Scientist: The target is a PcfJ-like protein from Bacteroidales, with this sequence: MTSTWLKKRRHMQMERRQEERRKALEQEASFVEAKGRFFGVEFSDGEICIKVLDSVEAIRQEGEAMHHCVFTNEYYLKADSLILSATIDGKRIETIEVSLKRMEVVQSRGVCNKNTPYHGQILKLMKGNMSLIRKRMTA

The starting minibinder has this sequence: NNDEEKYEEIDKELEQLMKDFKKDRKDLKKEFKRKGLSIQSSEYFSELRKIIAKYKKLIDELLQ

Backbone model:
């Protein structure tokens, strides 16, 4: 490997990273328009806190921390998809996708797309609070 | 060389702009909460849109 080859590879990586940041920020305005009515939705059973992710950057951070493709698959751009995060004491447990058309959980996945011991509790909490999301459809 | 230093400086500035964006957004939410104002109000979303537009412009100018 030559010094020129290493510089070229590093340059390309920086350009890709810069374009990803530009694209993500460009999408923040569209995300507010599409999903802003759901911002601030949050509920808890005293142990698990579930909240709507309220920015493209928040979704990017969720995907990085949880090692899954919620950001790179661009699910948050789908009009039908709402993305939430379940935490315990501020620590991420599972990432949740809701279908706004069906008003139900499509999936809930922990680190590396694996269920956690909290999976059943998360689904119960989501079912019991779906009306909080439903009432925001007309807000 | 000069090209390498230029790319690294742009990357540093870009990451600082992203940090500043996150801070301004967090501060807006804190300010509305302190004033007892709703984060689901048209006023909140108007200010949020201004923050997003500011940083979009700064990043576009940086990456020209």
């Amino acid at each position: 490997m030559t010094s020129t080859w290493l510089k070229k590879r590093r340059h390309m990586q920086m350009e890709r990273r810069q374009e990803e940041r530009r694209k993500a920020l460009e999408q923040e305005a569209s995300f507010v328009e599409a999903k802003g009515r759901f911002f601030g939705v949050e509920f808890s059973d005293g142990e698990i806190c579930i909240k709507v992710l309220d920015s493209v950057e928040a979704i990017r951070q969720e995907g990085e921390a949880m090692h899954h493709c919620v950001f790179t698959n661009e699910y948050y751009l789908k009009a039908d998809s709402l993305i939430l995060s379940a935490t315990i004491d501020g620590k991420r447990i599972e990432t949740i996708e809701v279908s706004l058309k069906r008003m139900e959980v499509v999936q809930s996945r922990g680190v590396c797309n694996k269920n956690t011991p909290y999976h059943g509790q998360i689904l119960k909490l989501m079912k019991g609070n779906m009306s909080l999301i439903r009432k925001r459809m007309t807000a | 060389n000069n090209d390498e230093e230029k790319y690294e400086e742009i990357d540093k500035e870009l990451e600082q702009l992203m940090k500043d964006f996150k801070k301004d957004r967090k501060d807006l939410k804190k300010e509305f909460k302190r004033k007892g104002l709703s984060i689901q109000s048209s006023e909140y979303f108007s200010e949020l849109r201004k923050i997003i537009a500011k940083y979009k412009k700064l990043i576009d100018e940086l990456l020209q």

Every structure and every effect on binding discussed here is a computed prediction, not a measurement.

What happens with valine in place of the binder's Met18?

Colleague: Computed binding drops sharply. Met18, on the binder's first helix, rests against the target's Arg21, and with valine there is no reliable placement of the binder. A short, branched side chain probably cannot match methionine's reach. The starting design remains the parent sequence, the best so far and the basis for each comparison.

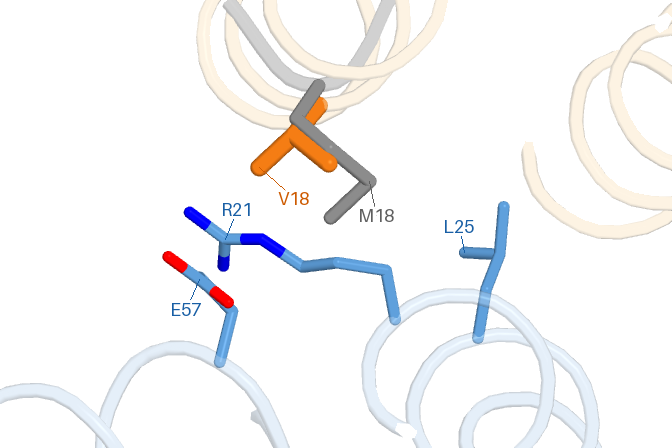
Valine (orange) in place of Met18 (gray), overlaid on the parent's pose, with target Arg21, Leu25 and Glu57 (blue). Throughout, dashed lines are the polar contacts of just the one model drawn; the text goes by what most predictions agree on, which may be fewer bonds.

Scientist: And tyrosine in place of Arg25, further along that helix?

Colleague: That mutant ranks worse. Arg25 forms a salt bridge with target Glu28, hydrogen-bonds to the backbone of target Asp54 and touches the adjacent Ser55. Tyrosine preserves the hydrogen bond and the Ser55 contact but gives up the salt bridge, which suggests that positive charge helps at this acidic patch.

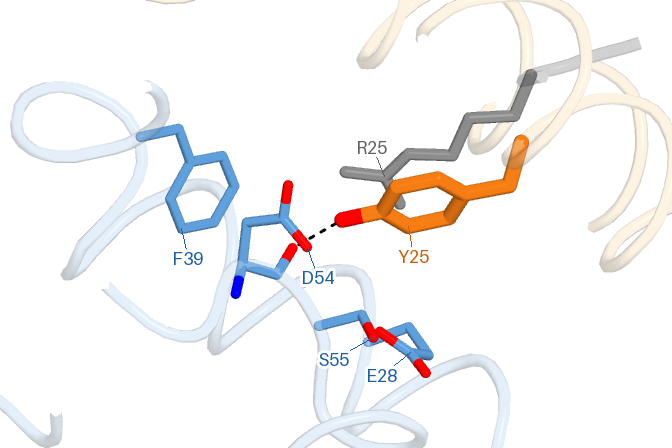
Tyrosine in place of Arg25, with target Glu28, Phe39, Asp54 and Ser55.

Scientist: What about asparagine in place of Arg25?

Colleague: It is a far poorer predicted binder, with no dependable position on the target. Asparagine is neutral like tyrosine but much shorter, so it may forfeit both the charge pairing with target Glu28 and the reach to the target's Asp54 loop.

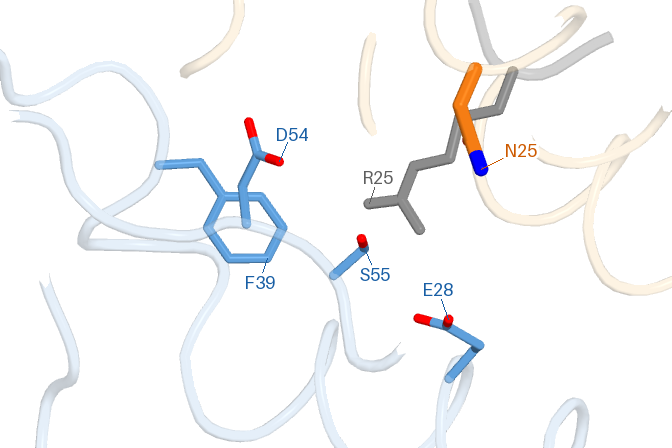
Asparagine in place of Arg25, with target Glu28, Phe39, Asp54 and Ser55.

Scientist: Suppose two swaps come together: threonine in place of Lys22 on the first helix, and glutamate in place of Ile59 on the second.

Colleague: Computed binding goes up a great deal, and this mutant becomes the parent sequence. Lys22's salt bridge with target Glu57 disappears, and threonine only grazes that residue and target Gln61. Glu59 lies against target Arg22 and Leu25, as isoleucine did. The binder's Met18 and Phe21 now reach Glu57 and its Tyr55 meets Leu25, while its Leu14 and Leu63 lose target Arg21 and Gln18, respectively. A smaller residue at 22 may let its neighbours settle closer, but this mutant alone cannot assign credit to either swap.

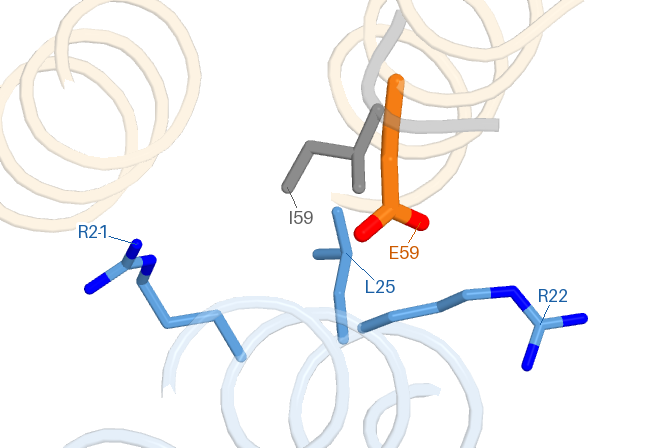
Glutamate in place of Ile59, with target Arg21, Arg22 and Leu25.

Scientist: How does alanine in place of Leu48, on the second helix, compare?

Colleague: It is predicted to bind more weakly. Leu48 covers the target's hydrophobic Val32 and Phe39, whereas alanine makes no lasting contact, presumably because it is too small. The binder's Arg25 and Ile52 also lose target Ser55 and Ala29, respectively, although Thr22 gains a hydrogen bond to target Gln61.

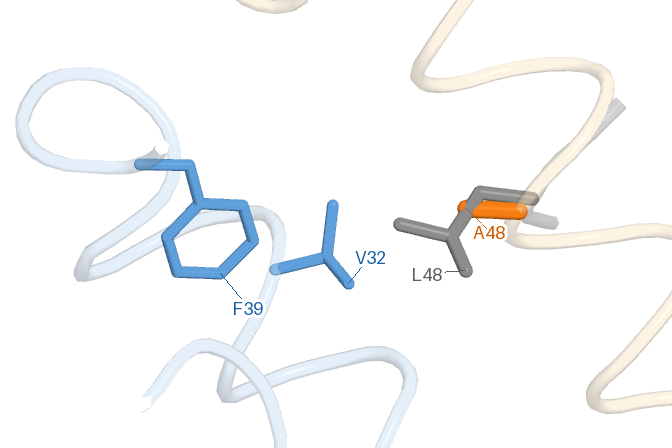
Alanine in place of Leu48, with target Val32 and Phe39.

Scientist: What does lysine in place of Met18 do?

Colleague: The mutant ranks far worse. In this parent, Met18 nestles among target Arg21, Leu25 and Glu57; with lysine, no convincing complex emerges. Lysine has the length, but its charged tip probably suits the space beside a leucine and an arginine poorly.

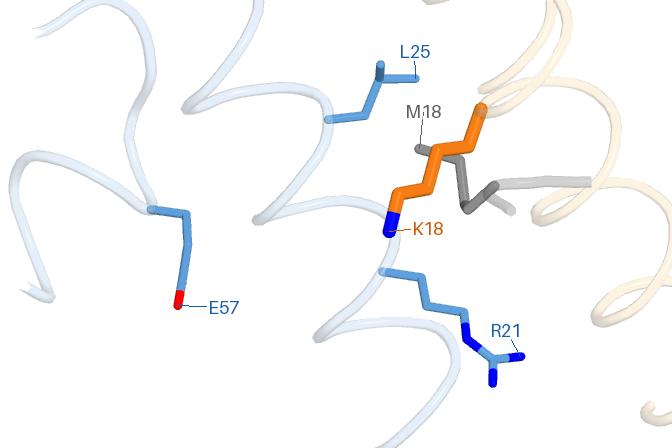
Lysine in place of Met18, with target Arg21, Leu25 and Glu57.

Scientist: And tryptophan in place of Ile39, in the binder's loop, along with glutamine in place of Glu59?

Colleague: Computed binding falls steeply. Tryptophan leans on target Gly40, which isoleucine only brushed. Gln59 stays against target Arg22 and Leu25 and adds a hydrogen bond to the Arg22 backbone. Elsewhere, target Arg21 trades the binder's Met18 for Leu14, Phe21 loses target Glu57, and Leu48 loses target Phe39. Those losses may explain the fall, but the two swaps cannot be separated.

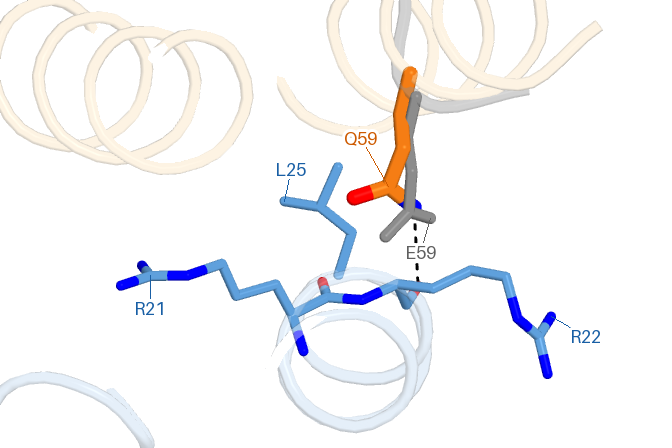
Glutamine in place of Glu59, with target Arg21, Arg22 and Leu25.

Scientist: How about arginine in place of Glu15, on the first helix?

Colleague: That makes a much poorer predicted binder, whose placement is uncertain. Glu15 only skims target Arg21, so lost contact explains little. More likely, a large positive side chain is repelled by this arginine-rich stretch of the target.

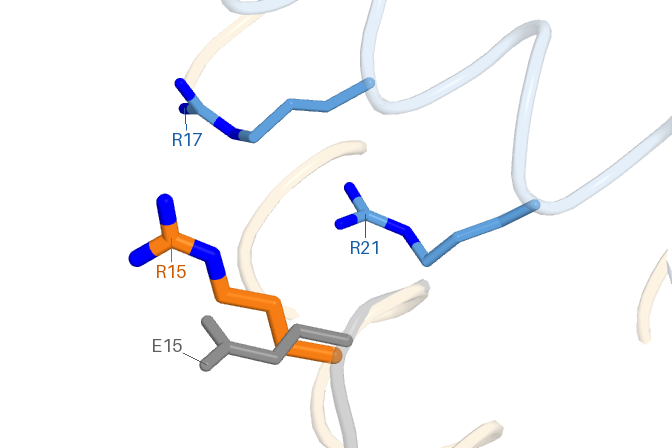
Arginine in place of Glu15, overlaid on the parent's pose, with target Arg17 and Arg21.

Scientist: What comes of aspartate in place of Glu4, near the start of that helix?

Colleague: It ranks about the same, so the parent sequence stays. Glu4 makes only glancing contact with target Lys7 and Arg10. Aspartate forms a salt bridge with Lys7, and the binder's Ile10 picks up target Gln18. A charge pair at the rim of the interface, where water competes, may be worth little.

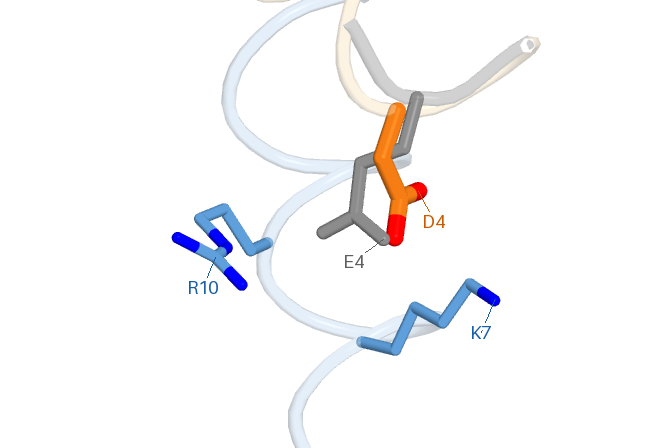
Aspartate in place of Glu4, with target Lys7 and Arg10.

Scientist: And arginine in place of Glu59?

Colleague: Computed binding goes down. Arginine still lies against target Arg22 and Leu25, adding a hydrogen bond to the Arg22 backbone and a salt bridge with target Glu26. However, the binder's Met18 and Phe21 both lose target Glu57, and target Arg21 again trades Met18 for Leu14. The local gains seem to come at the expense of the first helix's fit.

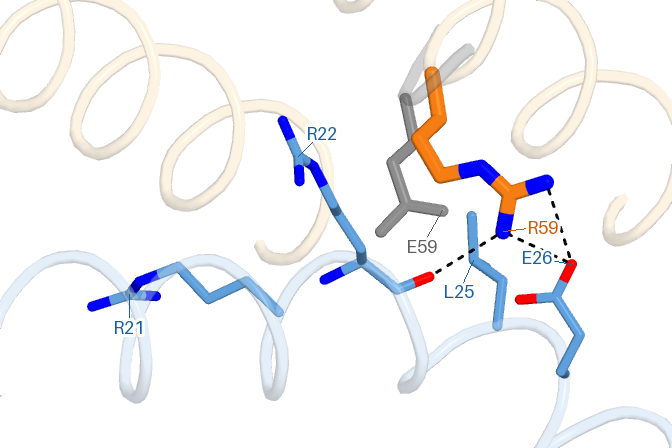
Arginine in place of Glu59, with target Arg21, Arg22, Leu25 and Glu26.

Scientist: What about glutamate in place of Arg49, on the second helix?

Colleague: Predicted binding is essentially unchanged, and the swap is not kept. Arg49's salt bridge with target Glu33 goes, and glutamate scarcely reaches target Ala29 and Val32. Since even reversing the charge is tolerated, that bridge appears dispensable.

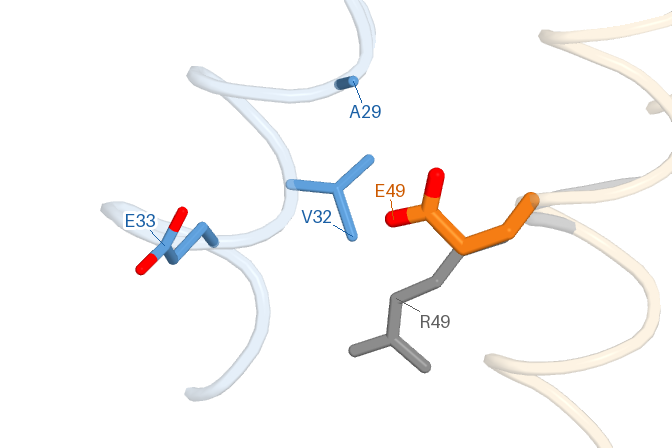
Glutamate in place of Arg49, with target Ala29, Val32 and Glu33.

Scientist: How does asparagine in place of Phe21, on the first helix, fare?

Colleague: It is predicted to bind far more weakly. The phenylalanine ring sits against target Leu25, Glu28 and Glu57, and without it the binder finds no well-defined position. A small polar amide probably cannot replace that broad surface against the leucine and the glutamates' carbon stems.

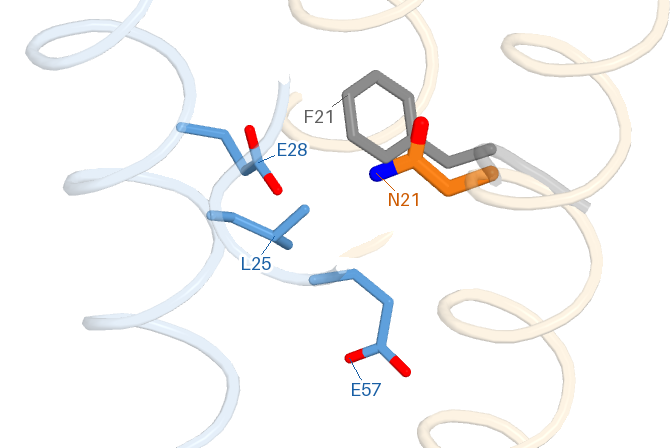
Asparagine in place of Phe21, with target Leu25, Glu28 and Glu57.

Scientist: And lysine in place of Arg25?

Colleague: This mutant ranks far worse and yields no trustworthy complex. In the parent, Arg25 bridges target Glu28 and Asp54, hydrogen-bonds to the Asp54 backbone and touches the adjacent Ser55. Charge alone is evidently insufficient. Arginine's flat, branched end can donate hydrogen bonds in several directions, and tyrosine's milder loss in the starting design also hints that shape and reach matter.

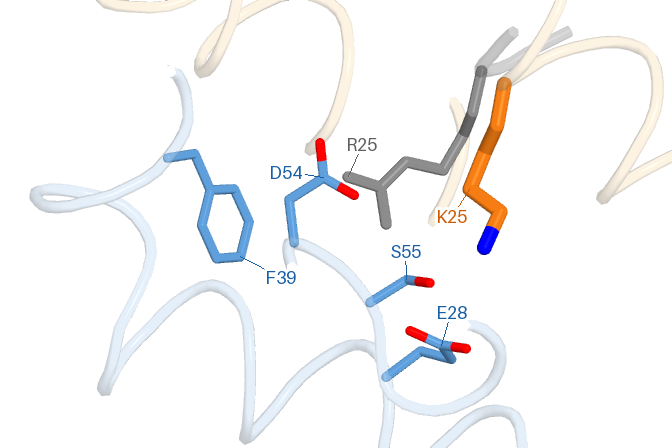
Lysine in place of Arg25, with target Glu28, Phe39, Asp54 and Ser55.

Scientist: What is the effect of arginine in place of Ile52, on the second helix?

Colleague: Computed binding goes down a long way. Ile52 fits against target Glu28 and Ala29. Arginine hydrogen-bonds to the Ala29 backbone and stretches over target Val32 and Glu33. The first helix's contacts also rearrange: Glu8, Leu14 and Met18 lose target Met14, Gln18 and Arg21, respectively, while the binder's Ile10 gains Gln18 and its Asp11 and Leu14 gain Arg21. The longer side chain may be nudging the whole binder out of position.

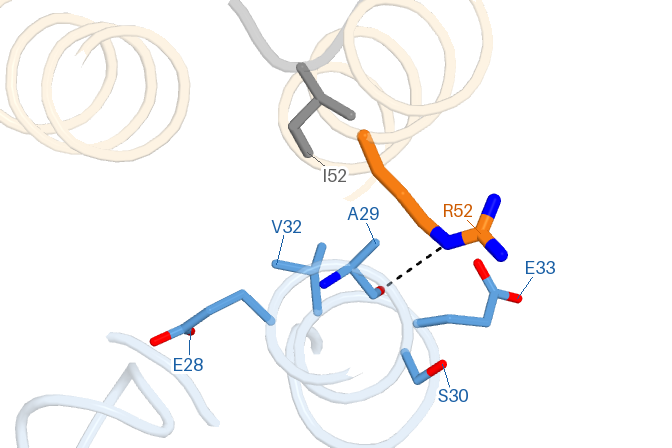
Arginine in place of Ile52, with target Glu28, Ala29, Ser30, Val32 and Glu33.

Scientist: And arginine in place of Lys56, a turn further on?

Colleague: It is a far poorer predicted binder. Lys56 lies along target Glu26, and the mutant cannot be placed with any certainty. The charge is unchanged, so the bulkier tip may be responsible, but the contacts do not explain so large a loss.

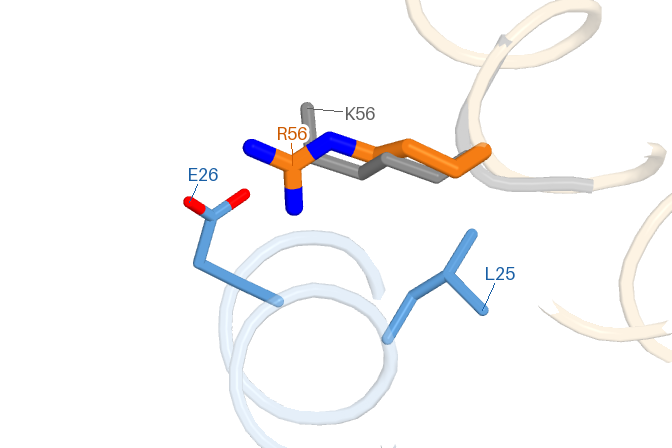
Arginine in place of Lys56, overlaid on the parent's pose, with target Leu25 and Glu26.

Scientist: What about glutamine in place of Met18?

Colleague: Predicted binding is much weaker. No reliable arrangement replaces methionine's contacts with target Arg21, Leu25 and Glu57. Glutamine is similar in size but polar. Taken with valine and lysine, it suggests that this position needs both length and a nonpolar end.

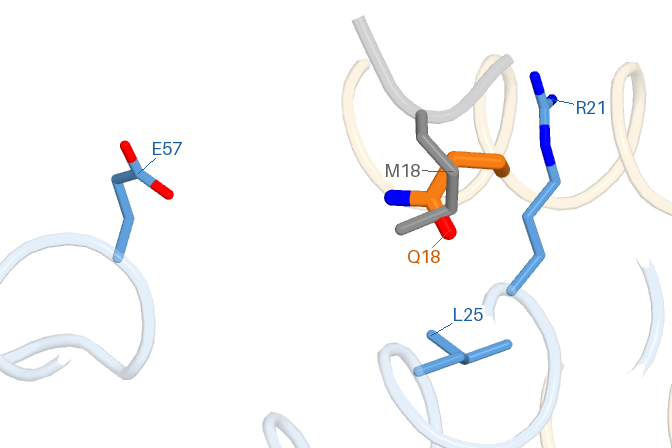
Glutamine in place of Met18, with target Arg21, Leu25 and Glu57.

Scientist: How does tyrosine in place of Phe21 compare?

Colleague: It ranks better and becomes the parent sequence, carrying Thr22 and Glu59 along. The ring keeps its contacts with target Leu25, Glu28 and Glu57 and now hydrogen-bonds to Glu28, although the binder's Tyr55 loses Leu25. The likely advantage is a hydroxyl for the acidic neighbour on top of the aromatic surface that asparagine lacks.

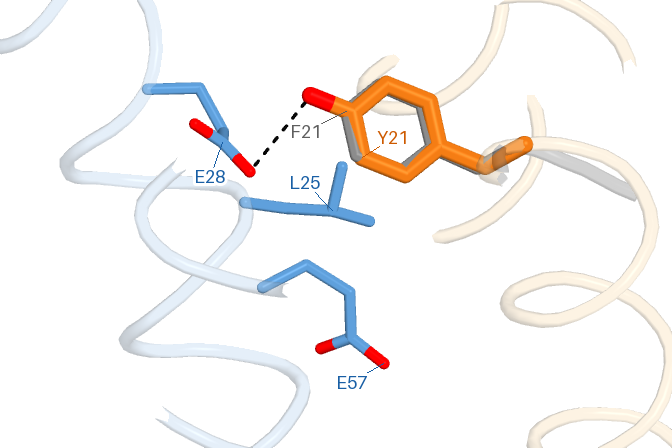
Tyrosine in place of Phe21, with target Leu25, Glu28 and Glu57.

Scientist: What does aspartate in place of Glu4 do in this parent?

Colleague: Computed binding again holds about level, and Glu4 stays. Glutamate lightly brushes target Lys7, Arg10 and Met14, while aspartate only grazes Lys7, this time without a salt bridge. Either acid seems acceptable at this edge.

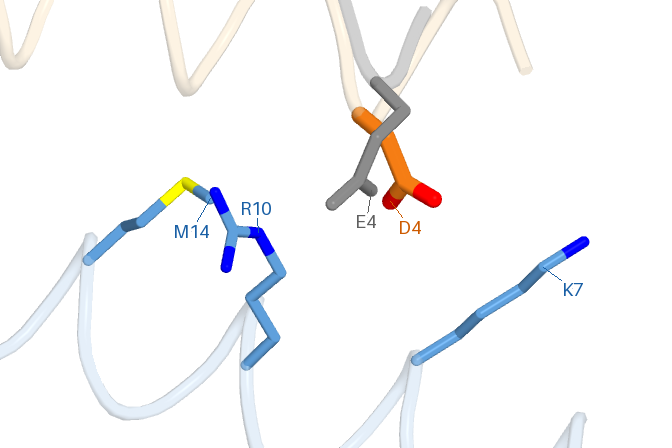
Aspartate in place of Glu4, with target Lys7, Arg10 and Met14.

Scientist: And isoleucine in place of Glu59?

Colleague: The mutant is predicted to bind more tightly and becomes the parent sequence. Isoleucine gives up the hydrogen bond that Glu59 now makes to the target's Arg22 backbone but stays against Arg22 and nearby Leu25. Target Arg21 gains the binder's Leu14 and loses a salt bridge with its Asp11. Arg25 gains a salt bridge with target Asp54, while the binder's Asp60 comes close to the like-charged target Glu26.

A nonpolar side chain probably suits the leucine and the arginine's stem better than a charged one. Since this restores the starting residue, Thr22 probably drove the earlier paired gain, though it never appears as a lone swap.

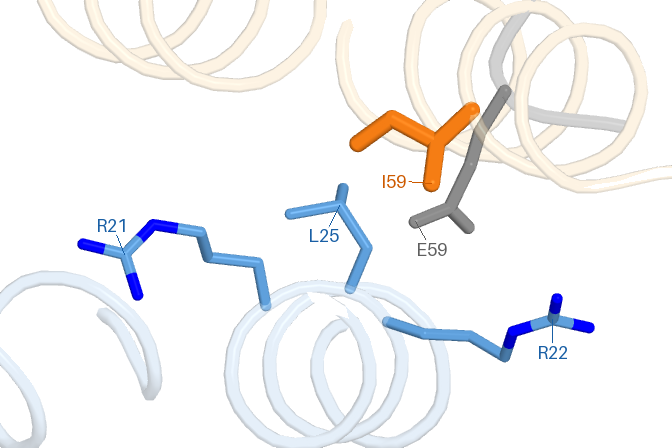
Isoleucine in place of Glu59, with target Arg21, Arg22 and Leu25.

Scientist: Which design ranks best overall?

Colleague: That one, which ranks far better than the start and differs from it only by tyrosine in place of Phe21 and threonine in place of Lys22. Its sequence is: NNDEEKYEEIDKELEQLMKDYTKDRKDLKKEFKRKGLSIQSSEYFSELRKIIAKYKKLIDELLQ

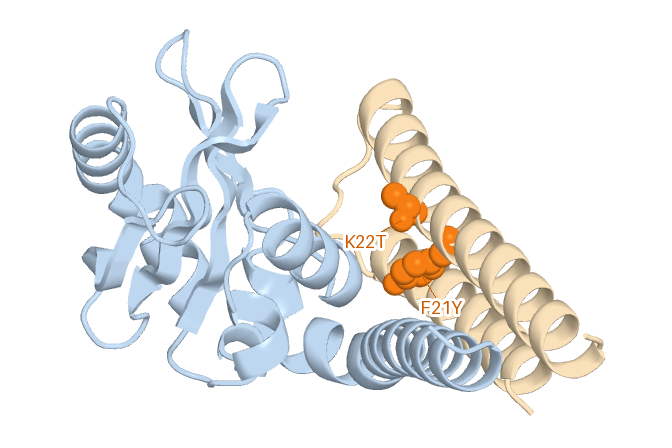
The whole final complex, with the target pale blue, the binder pale orange and the changed side chains, Tyr21 and Thr22, as orange spheres.

Scientist: So what does this target want from a binder?

Colleague: On the first helix, the predictions favor a long, nonpolar methionine at 18 and an aromatic ring at 21, both against target Leu25 and Glu57, with tyrosine adding a hydrogen bond to target Glu28. They favor arginine at 25 for the target's Glu28 and Asp54, and probably a small residue such as threonine at 22. On the second helix, they favor hydrophobic Leu48, Ile52 and Ile59 along the target's surface from Phe39 back to Arg22, and lysine at 56 beside target Glu26.

Binder position 4 accepts either acid, and 49 tolerates a charge reversal. The predictions disfavor short or polar replacements at 18, losing the ring at 21, replacing Arg25 even with lysine, trimming Leu48 to alanine, and arginine at 15, 52, 56 or 59. An added hydrogen bond or salt bridge appears to be a poor trade when it disturbs the packing around the binder's Met18.